# Tuning a minibinder against archaeal ribosomal protein eL20

The binder covers a helical stretch near the C-terminus of eL20, a protein of the archaeal large ribosomal subunit, along with the short tail that follows. This surface mixes aromatic and aliphatic side chains with charged ones.

Target sequence: MLSIYRVSGKFRMGEFIQKFSIEVIAENEDKAKEYTYSILGSKHKVKRYHIWIQDIQKISPDEAEDPRVAFKYKLLTEGQIVQ

Starting binder, 85 residues: NPGEGGEEGQRLTAAVLLEALEKNLPTSPASIERSAARILRAMRGMSASVARELSDRALAIFRRTVPEDMVEVIREVFELLIRQQ

Binder helices 2 and 4 lie against the target's F71, L75, L76 and I81, with its R68, K72, K74 and E78 alongside. All structures and effects on binding here are computed from predicted models of the complex, not measured. Each trial makes one change to the parent, the top-ranked design at that point.

## 1. I74→M

The binder's I74, on helix 4, rests against the target's F71. For the I74→M variant, the predicted affinity improves, and it becomes the parent. Methionine keeps the F71 contact, and the binder's M70 gains one with the target's R68. A flexible, unbranched chain may settle more easily against the aromatic ring.

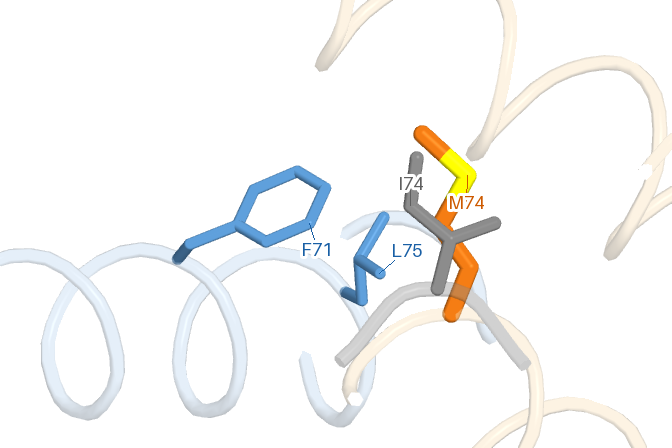
I74→M beside the target's F71 and L75, with the old side chain gray, the new one orange and target residues blue. Here and below, any dashes link polar atoms that lie close in one sampled model; some don't hold up in repeat predictions, and the text doesn't count them.

## 2. R75→E

The binder's R75, on helix 4, has no lasting contact with the target. R75→E leaves predicted binding essentially unchanged and is not kept. Glutamate makes no steady contact either, which probably explains why reversing the charge matters so little. Elsewhere, the binder's R41 regains a salt bridge to the target's E78 that the starting design had.

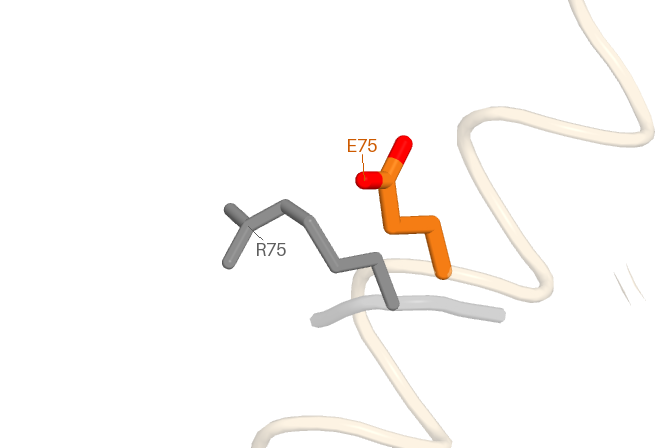
R75→E, with no target residue near enough to be drawn.

## 3. R44→Q

In the parent, R44 on helix 2 only grazes the target's Q80. Computationally, the binder carrying R44→Q binds comparably to the parent, which stays. Glutamine hydrogen-bonds to the backbone of the target's G79, and the binder's R41 pairs with the target's E78. These peripheral polar contacts may gain little over contact with water.

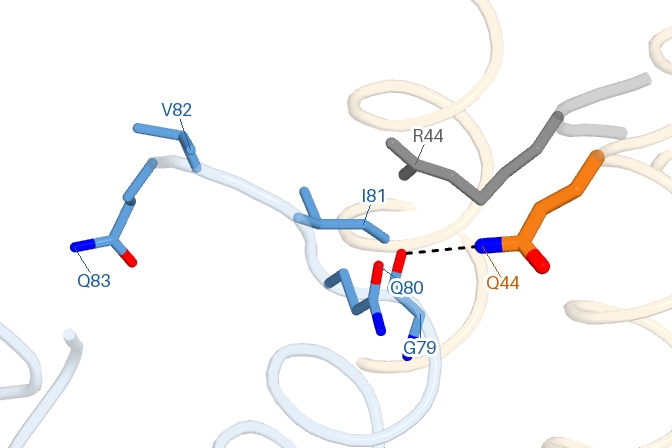
R44→Q beside the target's G79 through Q83.

## 4. V77→I

The binder's V77, on helix 4, sits against the target's L75 and L76. With V77→I in place, the binder is predicted to underperform the parent, so valine stays. Isoleucine touches both leucines and also reaches the target's K72. The extra carbon probably crowds a space that valine already fills.

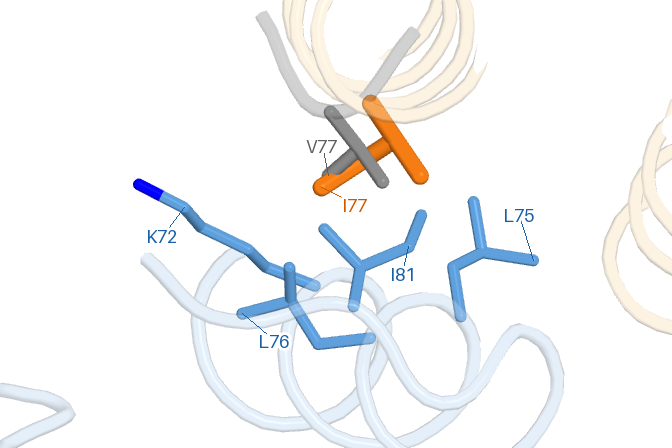
V77→I among the target's K72, L75, L76 and I81.

## 5. A36→L

The binder's A36, on helix 2, meets the target's L75. Under A36→L, the modelled interaction is disfavoured, and the change is dropped. Leucine touches both L75 and F71 on the target, but the binder's I32 loses F71, while its M70 picks up the target's P67. The bulkier side chain seems to disturb existing packing.

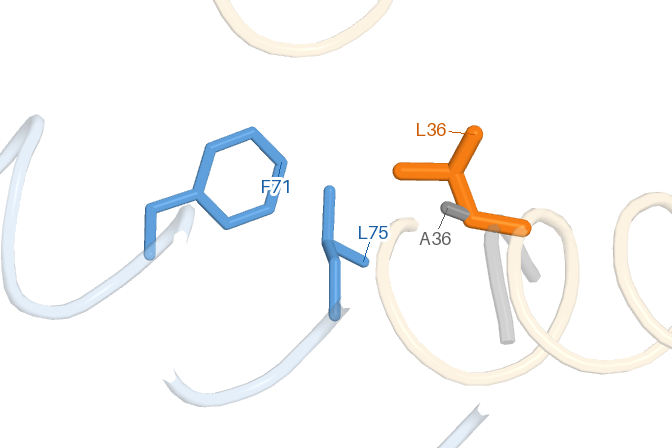
A36→L beside the target's F71 and L75.

## 6. E76→Q

The binder's E76, on helix 4, forms a salt bridge with the target's K72. For the E76→Q variant, the predicted affinity holds steady, and the parent stands. Glutamine hydrogen-bonds to the same lysine, suggesting that a negative charge is not required here.

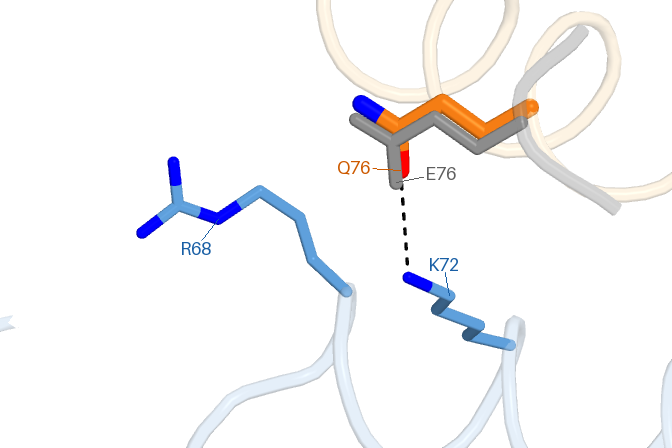
E76→Q near the target's R68 and K72.

## 7. V73→A

The binder's V73, on helix 4, nestles among the target's R68, F71 and K72. V73→A is predicted to weaken binding sharply and is discarded. Alanine still touches F71 and K72 but loses R68, while the binder's V77 gains contact with K72. Removing valine's methyl groups likely leaves a gap in the nonpolar packing.

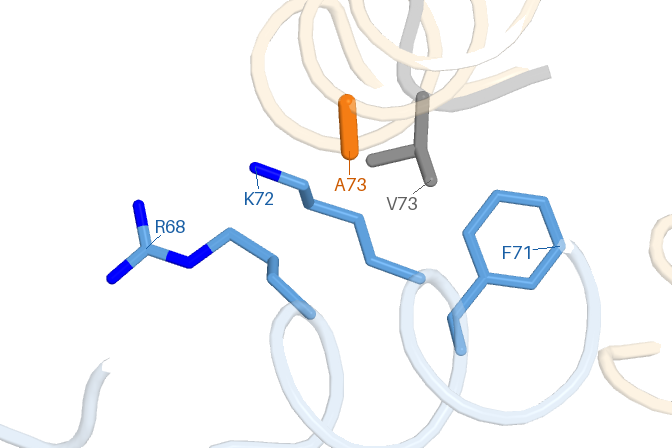
V73→A among the target's R68, F71 and K72.

## 8. R44→N

The binder's R44 lies at the edge of the site, brushing the target's Q80. In the models, the binder carrying R44→N binds about as well as the parent, so arginine remains. The shorter asparagine makes no steady target contact, which suggests that arginine's light touch contributes little.

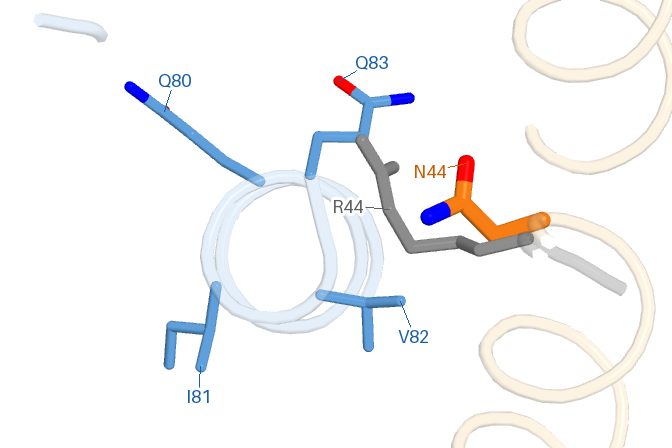
R44→N near the target's Q80 through Q83.

## 9. V77→M

This change gives a longer, unbranched chain to the binder's V77, which contacts the target's L75 and L76. With V77→M in place, the binder falls far below the parent in predicted binding, and valine is retained. Methionine keeps both leucines and adds the target's K72, while the binder's E76 loses its salt bridge to that lysine. As with isoleucine, excess bulk is the likely cause.

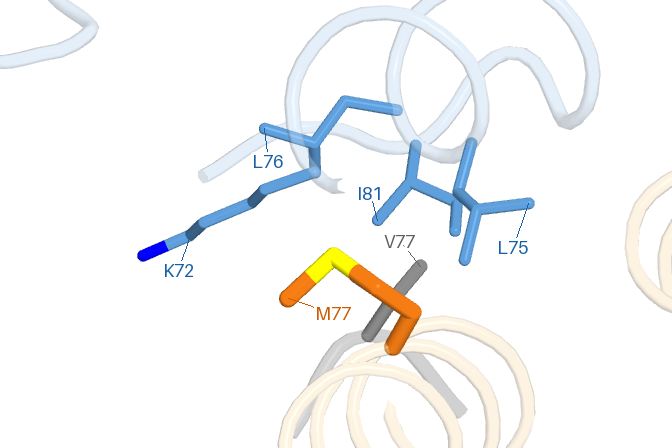
V77→M among the target's K72, L75, L76 and I81.

## 10. R41→Y

The parent's R41, on helix 2, makes only glancing contact with the target's E78. Under R41→Y, the predicted interaction is largely unaffected, and the parent is unchanged. Tyrosine finds no lasting partner. The arginine's salt bridge has come and gone between similarly ranked designs, so there was probably little to lose.

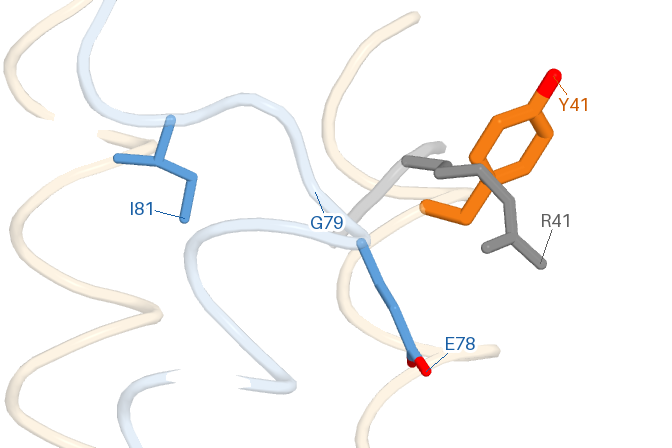
R41→Y near the target's E78, G79 and I81.

## 11. D69→E

The binder's D69, on helix 4, leans against the target's R68. For the D69→E variant, the computed affinity stays level, so aspartate remains. Glutamate has the same charge and makes the same contact, and its added length appears to offer nothing.

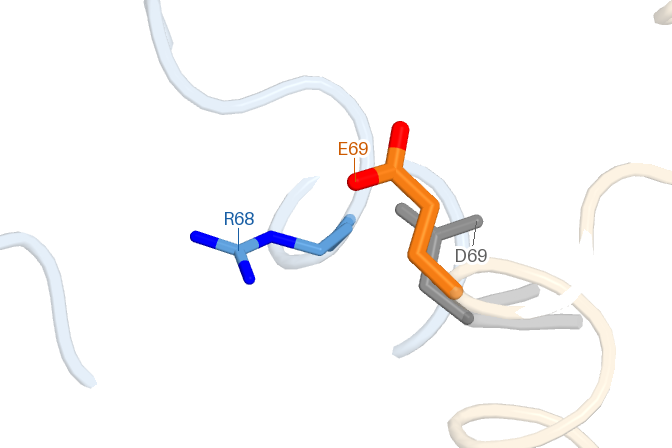
D69→E beside the target's R68.

## 12. E76→A

This change removes the carboxylate with which the binder's E76 pairs with the target's K72. E76→A leaves predicted binding about where it was and is not adopted. Alanine has no steady target contact. Together with the glutamine result, this suggests that the salt bridge is dispensable, perhaps because water competes for both charges.

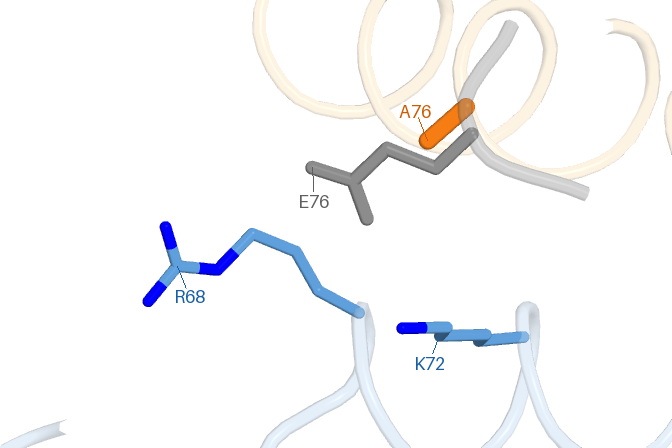
E76→A near the target's R68 and K72.

## 13. R44→E

Here the charge is reversed at the binder's R44, which skims the target's Q80. Computationally, the binder carrying R44→E is on a par with the parent, which is retained. Glutamate only brushes the target's E78 and G79, probably too loosely for the like charge of E78 to matter.

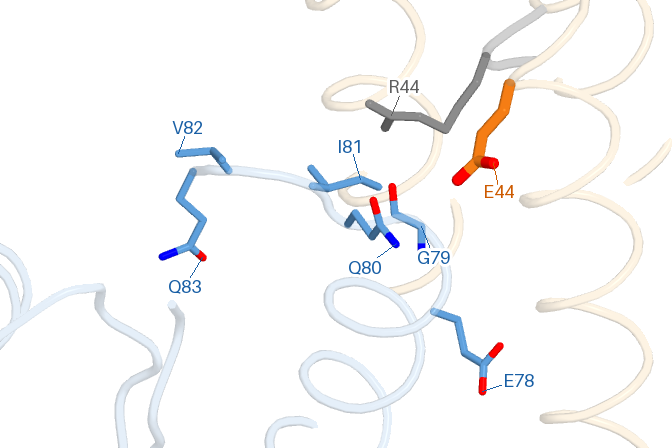
R44→E beside the target's E78 through Q83.

## 14. R44→I

A branched, nonpolar residue replaces the binder's R44 and its faint contact with the target's Q80. With R44→I in place, the binder matches the parent in predicted binding, and arginine stays. Isoleucine grazes the target's G79, and the binder's R41 again pairs with the target's E78. Position 44 seems too peripheral for its chemistry to count.

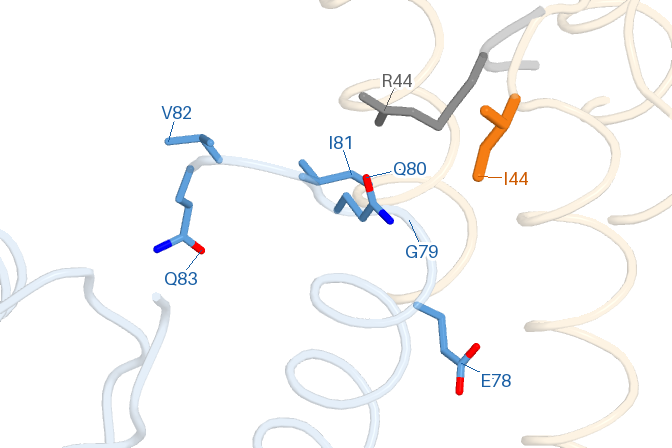
R44→I beside the target's E78 through Q83.

## 15. A37→V

The binder's A37, on helix 2, only just reaches the target's L75. Under A37→V, the modelled interaction is favoured, and this variant becomes the parent. Valine lies against the target's E78. The binder's R41 and R44 now hydrogen-bond to the target backbone at E78 and Q80 respectively, and its V77 meets the target's K72. Valine plausibly fills spare room and seats helix 2 more closely.

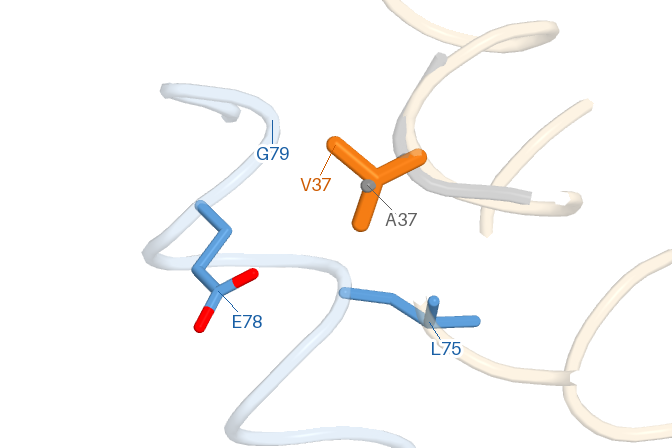
A37→V beside the target's L75, E78 and G79.

## 16. L81→A

The binder's L81, on helix 4, presses against the target's I81. For the L81→A variant, the predicted affinity rises, and the change is carried forward. Alanine hardly reaches I81, but the binder's L40, L80 and Q84 gain contacts with the target's G79, I81 and V82 respectively. Removing bulk may let the target's tail settle along both helices.

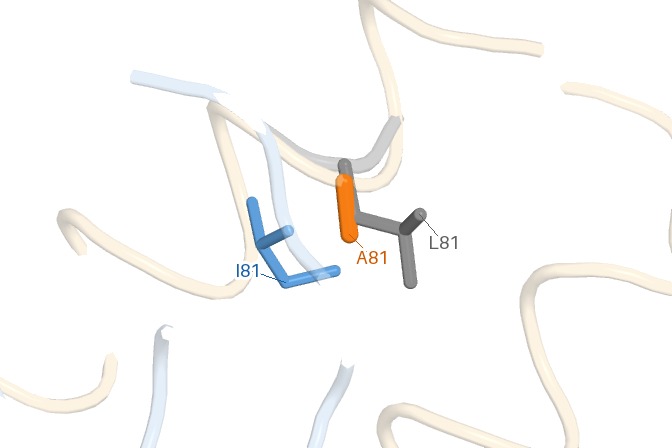
L81→A beside the target's I81.

## 17. V73→E

This change puts a charge on the binder's V73, which contacts the target's R68, F71 and K72. V73→E weakens predicted binding and is set aside. Glutamate touches R68 and F71, loses K72 and forms a salt bridge with neither basic residue. The binder's M70 also loses the target's R68, while its M74 gains the target's L75. Like alanine, glutamate probably cannot replace valine's nonpolar fit.

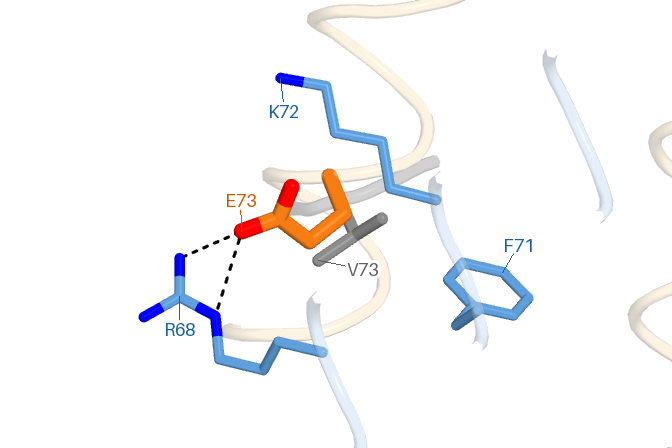
V73→E among the target's R68, F71 and K72.

## The resulting design

The best design is the one from trial 16, carrying I74→M, A37→V and L81→A. Its predicted binding is far better than that of the start, and its interface is modelled with confidence.

Final binder: NPGEGGEEGQRLTAAVLLEALEKNLPTSPASIERSAVRILRAMRGMSASVARELSDRALAIFRRTVPEDMVEVMREVFELAIRQQ

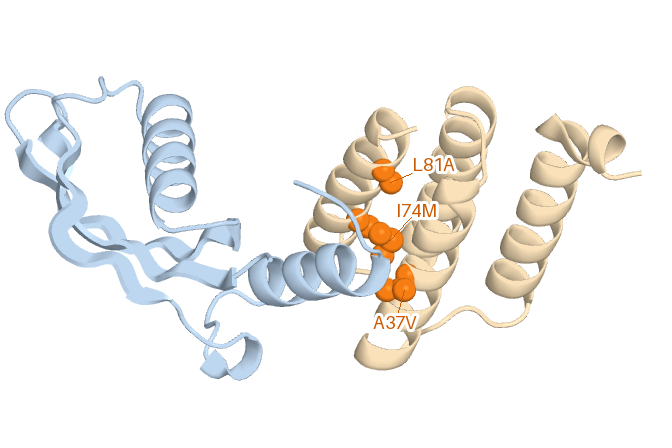
The whole final complex, with the target pale blue, the binder pale orange and side chains that differ from the start as orange spheres.

## What this target wants from a binder

The predictions favour a closely fitted nonpolar face over the target's F71, L75 and L76. The binder's I32, M70, V73 and M74 surround F71, with methionine preferred to isoleucine at 74, while its A36, L40 and V77 cover L75.

Size matters at each of the core positions tested. The models favour valine at binder position 73 and penalize shrinking it or making it acidic. They also penalize enlarging the binder's V77 or A36, even though the larger residues touch more of the target.

Toward the target's tail, the predictions favour valine at binder position 37, against the target's E78. They prefer alanine at binder position 81, with the binder's L40, L80 and Q84 holding the tail.

Binder positions 41, 44, 69, 75 and 76 tolerate every substitution tried, although 41 and 44 were tested before their final hydrogen bonds formed. Overall, the predictions reward well-sized nonpolar side chains more than salt bridges at the rim.